# Reading a minibinder's interface with a DsbD domain protein

The surface this minibinder covers is built from loops and short stretches of strand and helix, with several prolines and an exposed glutamate. It belongs to a Sphaerotilus protein containing the N-terminal domain of the thiol:disulfide interchange protein DsbD.

Target sequence: MTITSPTGHHAIWGAMLFVVCGIHSQDLSAAEPGSVNALFGKKTVEPLPPEQAFQVSARLIDPGKINVLFTLKPDYYLYKDKVSLEIKGSPGVRLLRADYPAAITKQDKSFGPTQVYPKSFEVHGLIAGNEKNSSPITLVARYQGCFETLGVCYPPQTSEIKLNPVNGMASGKLPEKKQP

Starting binder, 71 residues: MYPYGFRPDAEEISREEAEALRRRYEEDPDIKLIYREEGDDQKYYFVREGDRLRALYFYDGEYRLFSALLP

In silico complex, binder last:
Amino acid sequence: MTITSPTGHHAIWGAMLFVVCGIHSQDLSAAEPGSVNALFGKKTVEPLPPEQAFQVSARLIDPGKINVLFTLKPDYYLYKDKVSLEIKGSPGVRLLRADYPAAITKQDKSFGPTQVYPKSFEVHGLIAGNEKNSSPITLVARYQGCFETLGVCYPPQTSEIKLNPVNGMASGKLPEKKQP
Amino acid sequence: MYPYGFRPDAEEISREEAEALRRRYEEDPDIKLIYREEGDDQKYYFVREGDRLRALYFYDGEYRLFSALLP
Repeated sequence: MTITSPTGHHAIWGAMLFVVCGIHSQDLSAAEPGSVNALFGKKTVEPLPPEQAFQVSARLIDPGKINVLFTLKPDYYLYKDKVSLEIKGSPGVRLLRADYPAAITKQDKSFGPTQVYPKSFEVHGLIAGNEKNSSPITLVARYQGCFETLGVCYPPQTSEIKLNPVNGMASGKLPEKKQP
Repeated sequence: MYPYGFRPDAEEISREEAEALRRRYEEDPDIKLIYREEGDDQKYYFVREGDRLRALYFYDGEYRLFSALLP
């Protein structure tokens, strides 16, 4: 429930909890460090729409290699085990492997150790069957993350990025989240 | 775990309560809709209601509500 709310003990201790004698600085009074939360609630505390919080871009290094950049706003994170990549859009072209960077362990009070990416990261992929391909390919990225400040988590997200193989090492379009 | 990372204090609610909340979140002008997603198998609503953030989630026949007090 509202775990950060004042308890009945504080209510008893001071009907005006934050004006309770000497405990004012320890109490979650407006003068406490906790009052920073009240100020932050007025600014950018609200969660961003997921397309603003998590952005995915990709580029072909060469026909067989793709770099996928996940750009995360501050205080957003992705679950490592919910990130997946797939190539579609051309017969015989497929993702052979994706090398994910090391994640960190986030201690969740209720779920225990959880592997997350707490900031932007890059995935390096190997592609099979693209050496002679003249058609665009599509990177499909699936991911899921949360806004840590309020502990609000998003549903699974999907981004599709089209890449031109003809230009070789640097496919034409900058990798961007597919716009509906 | 369903959408991984649901807070452990997200409350499981009845279908009837979830539908009533969804309608209210869509129709009440005093509720600010921050984000909405509706797919074949899931619906998700982030709203601000006064000093509270609410996240209402429909997934795989389950209905959950998360609430947090905005600072």

Every structure here comes from a model, and every effect on binding is computed from those structures rather than measured. Each mutant is made from, and compared with, the best binder so far, called the working design.

## Mutant 1

Problem: Is Y44->L a good idea or a bad idea for binding?

Solution: Neither, really, as predicted binding holds steady. In strand 2, binder Y44 hydrogen-bonds to the backbone of target C153 and rests against P155. Leucine's side chain cannot make that bond, but the mutant has no reliable placement, so the tie is hard to interpret. The working design keeps Y44.

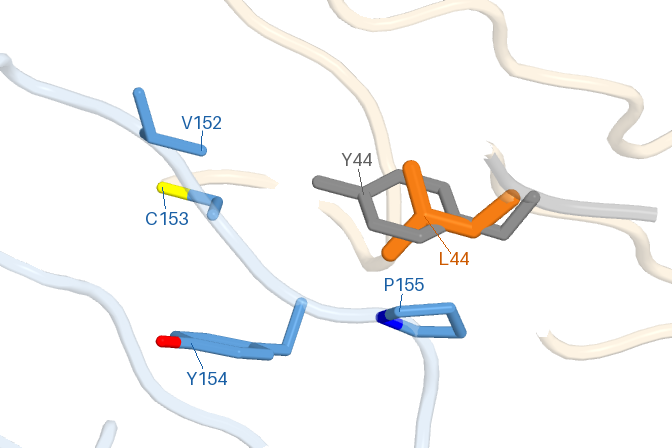
Y44->L overlaid on the earlier pose near target V152, C153, Y154 and P155, with the old side chain gray, the new one orange and target residues blue. Throughout, dashed lines are the polar contacts of just the one model drawn; the discussion ignores those that don't recur across predictions.

## Mutant 2

Problem: Up, down or flat: where does binding go with K32->L, E37->D and F66->L?

Solution: Down, by prediction, so all three are dropped. In strand 1, binder K32 forms a salt bridge with target E46, while binder E37 grazes target P155 to Q157. Binder F66, in strand 4, lies against target V152. The mutant's placement is uncertain. Losing lysine's charge may matter, but no mutation is tested alone.

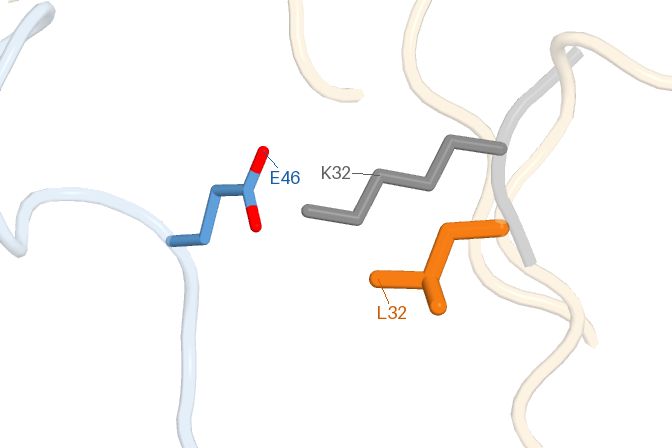
K32->L overlaid on the earlier pose beside target E46.

## Mutant 3

Problem: How does P3->A change binding to the target?

Solution: It leaves predicted binding about as is. Neither side chain makes lasting target contact from this binder loop. Elsewhere, binder Y2 replaces M1 against target F111, binder Y57 bonds to the target C153 backbone, and binder F66 reaches target G151. The reshuffle brings no clear advantage, and P3 stays.

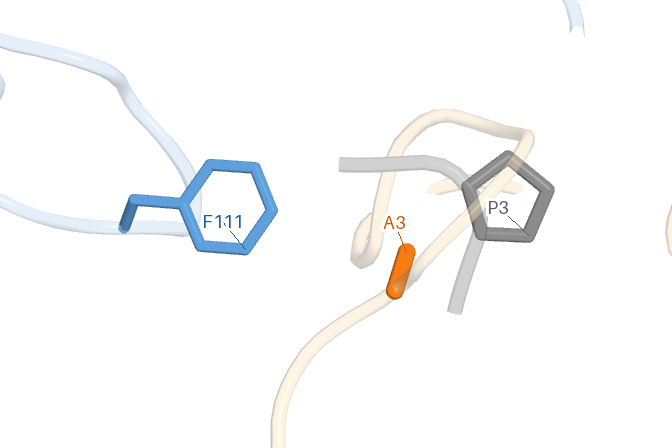
P3->A near target F111, with the old binder overlaid on the new pose.

## Mutant 4

Problem: Suppose D9->S and F46->S are swapped in. Is that an upgrade?

Solution: No, a predicted downgrade, and neither is kept. Binder D9 sits in a loop without steady target contact, but binder F46, in strand 2, presses against target P47, V152 and Y154. The model cannot place this mutant with confidence. Small, polar serine probably covers that nonpolar patch poorly, though D9->S could contribute.

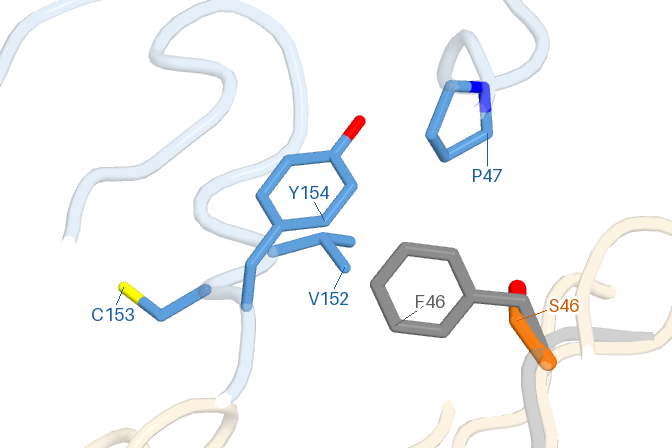
F46->S overlaid on the earlier pose among target P47, V152, C153 and Y154.

## Mutant 5

Problem: Are Y4->W, F46->Y and L69->F a good idea or a bad idea?

Solution: A bad idea by prediction: binding drops, and the set is discarded. Binder Y4, in a loop, only brushes target Q144, and binder L69, in strand 4, makes no steady contact. No dependable pose emerges. A hydroxyl at binder position 46 may suit the patch around target P47 and V152 poorly, but either of the other enlarged side chains could be responsible.

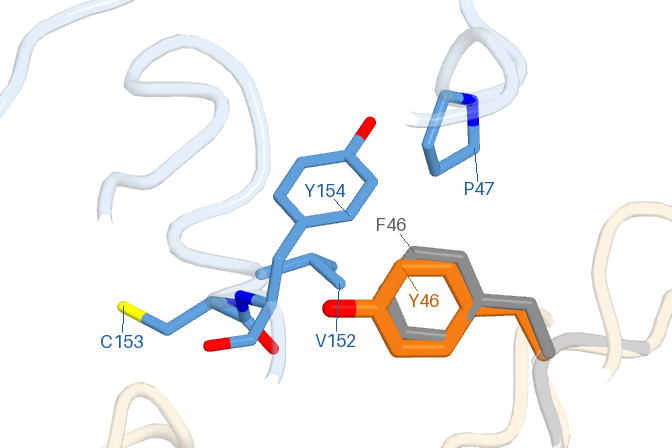
F46->Y overlaid on the earlier pose among target P47, V152, C153 and Y154.

## Mutant 6

Problem: Does Y35->F send binding up, down or leave it flat?

Solution: Up, by a large predicted margin. In strand 1, binder Y35 rests on target P50, whereas F35 reaches P49, P50 and Y154. Removing the hydroxyl seems to let the ring settle among these prolines and the aromatic side chain. Binder Y57 also gains a bond to the target C153 backbone, while binder M1 leaves target F111. F35 joins the working design.

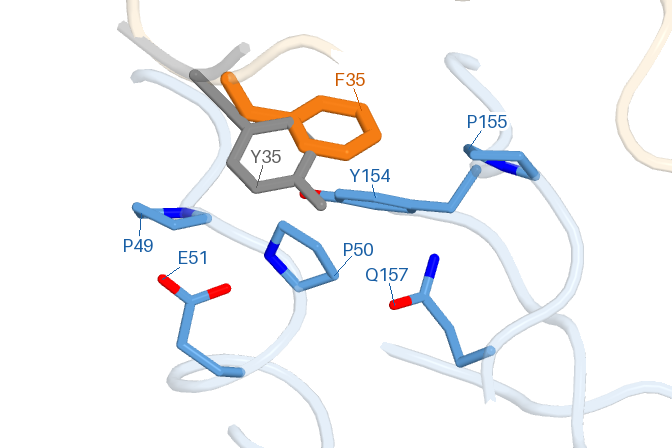
Y35->F beside target P49, P50, E51, Y154, P155 and Q157.

## Mutant 7

Problem: What do E37->Q and L53->F do to binding?

Solution: They boost predicted binding. Binder E37 only skims target P155 and Q157, while Q37 lies against P155 and hydrogen-bonds to Q157 and the P156 backbone. Glutamine's amide can donate hydrogen bonds, which charged glutamate cannot. In strand 3, binder F53 covers target P47, L150 and V152, as leucine does.

The pose shifts, adding contacts that include binder I34 on target P49 and costing binder Y57 its bond. Both mutations carry forward, with the credit unresolved.

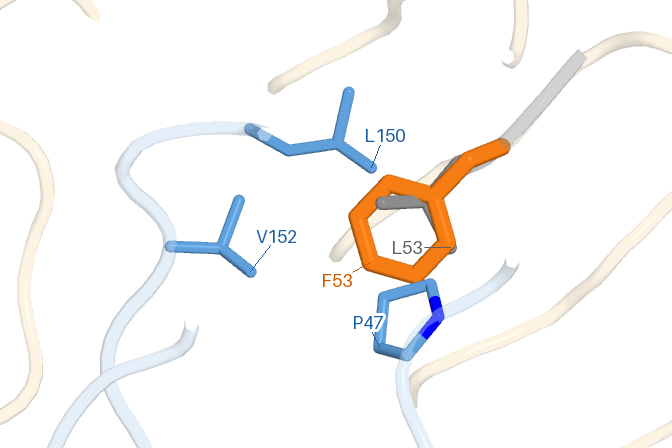
L53->F against target P47, L150 and V152, with the old binder overlaid on the new pose.

## Mutant 8

Problem: Would swapping in K32->Y and R48->N be an upgrade?

Solution: No, a large predicted downgrade, and both are rejected. Binder K32 and R48, on strands 1 and 2, each form a salt bridge with target E46, and R48 also hydrogen-bonds to target T44. The mutant has no trustworthy pose. Two neutral replacements would leave E46 without either positive partner, a likely reason for the fall.

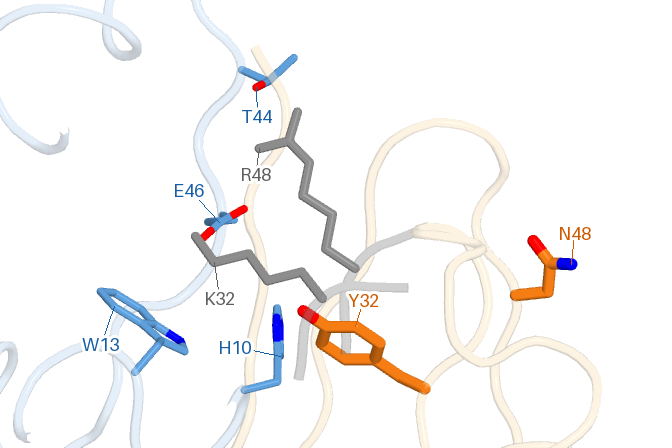
R48->N and K32->Y overlaid on the earlier pose, with target H10, W13, T44 and E46.

## Mutant 9

Problem: Good idea or bad idea: I31->L with L70->S?

Solution: Bad idea, as predicted binding drops, and neither stays. Binder loop position 31 makes no steady contact either way. In the tail, binder L70 leans on target T44 and E46, while S70 keeps T44 and bonds to the V45 backbone. Binder K32 no longer nestles against target E46, and binder Y4 leaves target Y79 and K82. The lost packing may outweigh the new bond.

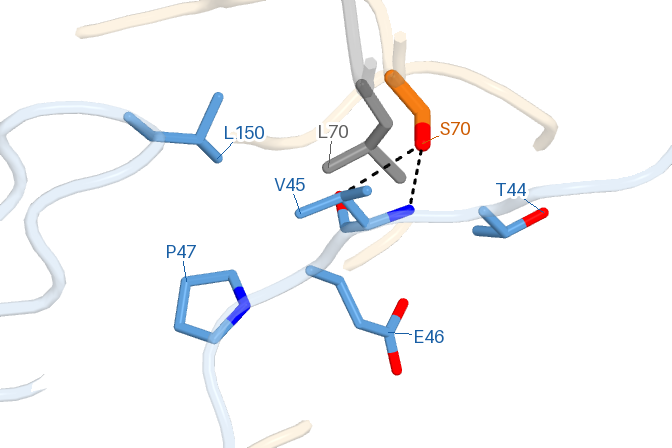
L70->S beside target T44, V45, E46, P47 and L150.

## Mutant 10

Problem: With R48->E, is binding up, down or flat?

Solution: Down, in the model. Binder R48 offers a salt bridge to target E46 and a hydrogen bond to T44. Glutamate instead puts a negative charge close to E46, and binder F46 loses touch with target P47. This lone mutation suggests that charge pairing matters here. R48 stays.

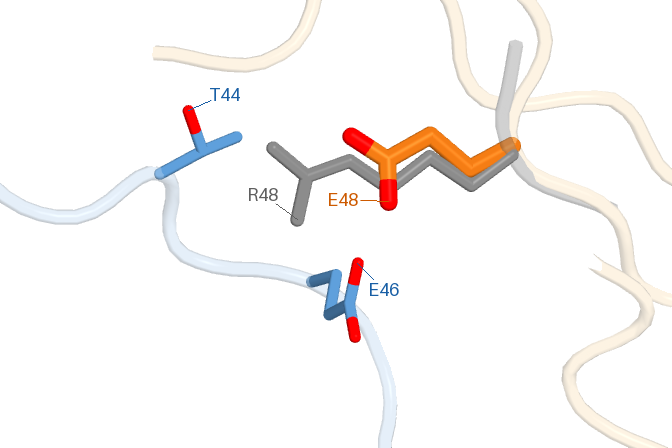
R48->E beside target T44 and E46.

## Mutant 11

Problem: How do F35->Y and P71->A change binding?

Solution: They sharply erode predicted binding, and neither is kept. Binder F35 touches target P50, Y154 and P155, but tyrosine misses Y154. At the binder's tip, alanine gives up proline's faint contacts around target V45. The pose moves, and binder I34 and F46 both leave target P47. Given mutant 6, the restored hydroxyl is the likelier cause.

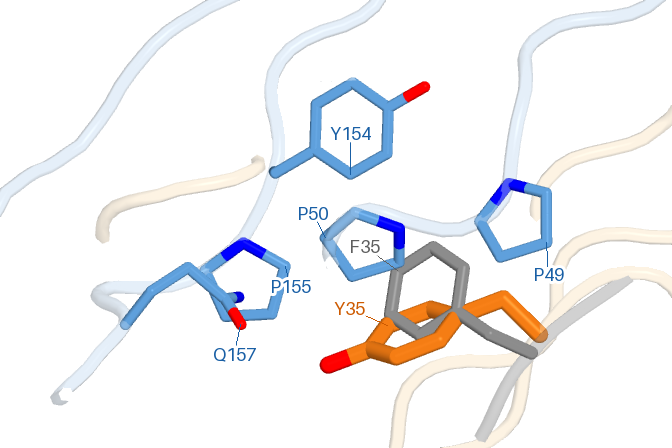
F35->Y beside target P49, P50, Y154, P155 and Q157.

## Mutant 12

Problem: Suppose P3->L, L70->I and P71->R go in together. Is that an upgrade?

Solution: No, more of a wash by prediction. Binder L3 grazes target F111 and Q144, where proline makes no steady contact. Binder I70 keeps target E46 but not T44, binder R71 touches the target only lightly, as proline does, and binder I34 leaves target P47. These loop positions appear peripheral, and the working design is unchanged.

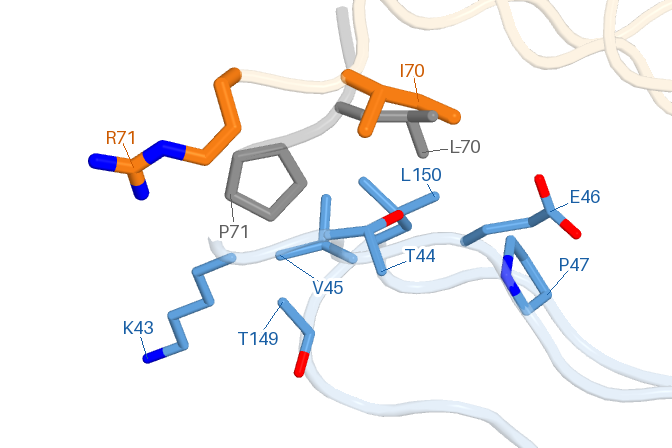
L70->I and P71->R near target K43 to P47, T149 and L150.

## Mutant 13

Problem: Is combining K43->A, F46->L and F66->Y a good idea or a bad idea?

Solution: A good idea, with predicted affinity rising. Binder position 43, in strand 2, makes no steady contact before or after. Binder L46 keeps target P47 and V152 but releases Y154, so a smaller nonpolar side chain seems acceptable. Binder Y66 keeps target V152, adds G151, and hydrogen-bonds to the L150 backbone, a bond phenylalanine's ring cannot make.

As the pose shifts, binder Y44 bonds to the target C153 backbone and binder Y4 moves onto target P155, though binder R7 loses its bond to target L150. All three mutations carry forward, none with sole credit.

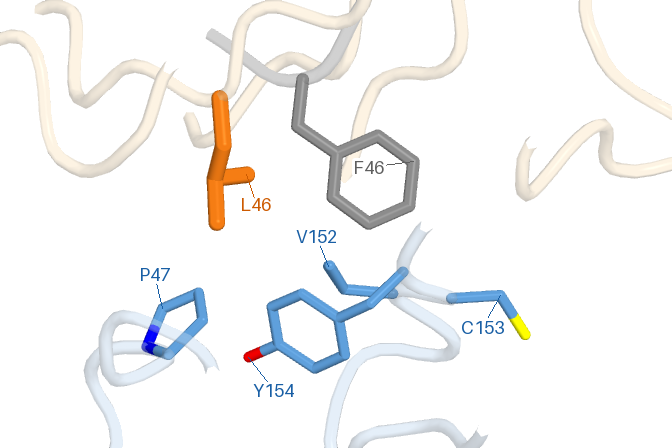
F46->L among target P47, V152, C153 and Y154.

## Mutant 14

Problem: Up, down or flat for I34->P?

Solution: Down, steeply, in the prediction, so I34 stays. In strand 1, binder I34 rests on target E46 and P49, while proline merely brushes P49. Lacking a backbone NH, proline may also distort the strand: binder K32 loses its salt bridge to target E46, and binder F35 leaves target P49. New contacts from binder R7 and D9 do not compensate.

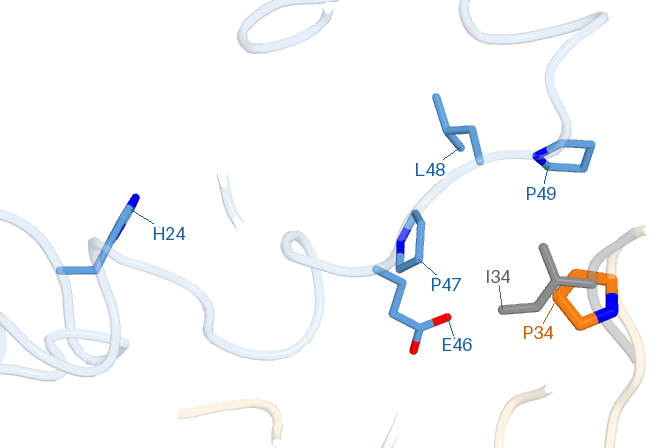
I34->P with target H24, E46, P47, L48 and P49.

## Mutant 15

Problem: What happens to binding with Q37->L and L70->M?

Solution: Predicted binding erodes badly, and both are discarded. Binder L37 still lies on target P155 but cannot make glutamine's hydrogen bonds to P156 and Q157. Binder position 70 just grazes target V45 either way. The pose shifts, and binder Y4 and Y44 lose packing on target P155 and C153, respectively. The missing amide is the likelier cause, though it is not isolated.

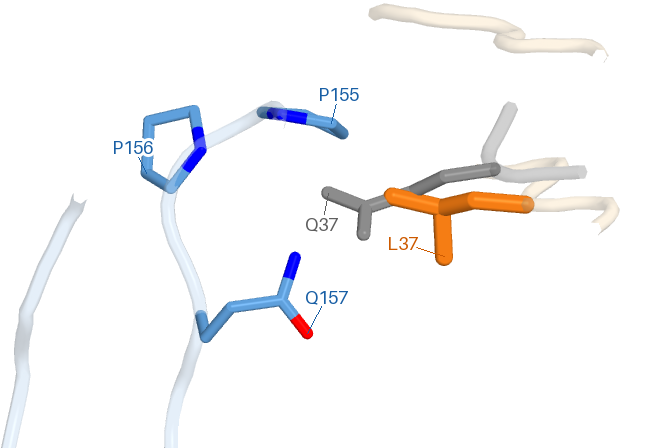
Q37->L beside target P155, P156 and Q157.

## What the target asks for

The best design is mutant 13, carrying Y35->F, E37->Q, K43->A, F46->L, L53->F and F66->Y. Its interface is modelled with confidence, and its predicted binding is far better than the starting binder's.

Final sequence: MYPYGFRPDAEEISREEAEALRRRYEEDPDIKLIFRQEGDDQAYYLVREGDRFRALYFYDGEYRLYSALLP

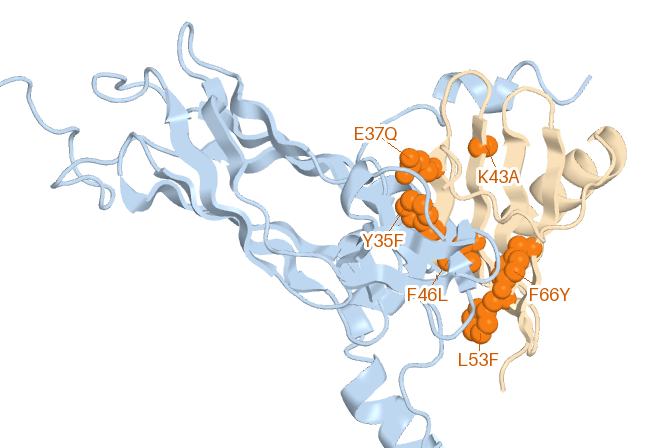
The final complex, with the target pale blue, the binder pale orange and side chains that differ from the start as orange spheres.

The predictions favor nonpolar cover for the target's prolines and their neighbors. Binder I34 and F35 serve target P49, with F35 also on P50 and P155, while nonpolar side chains at binder positions 46 and 53 cover target P47, V152 and L150.

Around that patch, they favor matched polar groups: positive binder K32 and R48 for target E46, an amide at binder position 37 for target P156 and Q157, and a tyrosine at binder position 66 for the target L150 backbone. Binder Y44 bonds to the target C153 backbone, though its necessity is unproven.

On the binder, the predictions most directly disfavor tyrosine at 35, proline at 34 and negative charge at 48. With less certainty, since other mutations come along, they also argue against a hydroxyl at 46, leucine at 37 and removing the positive charges that face target E46.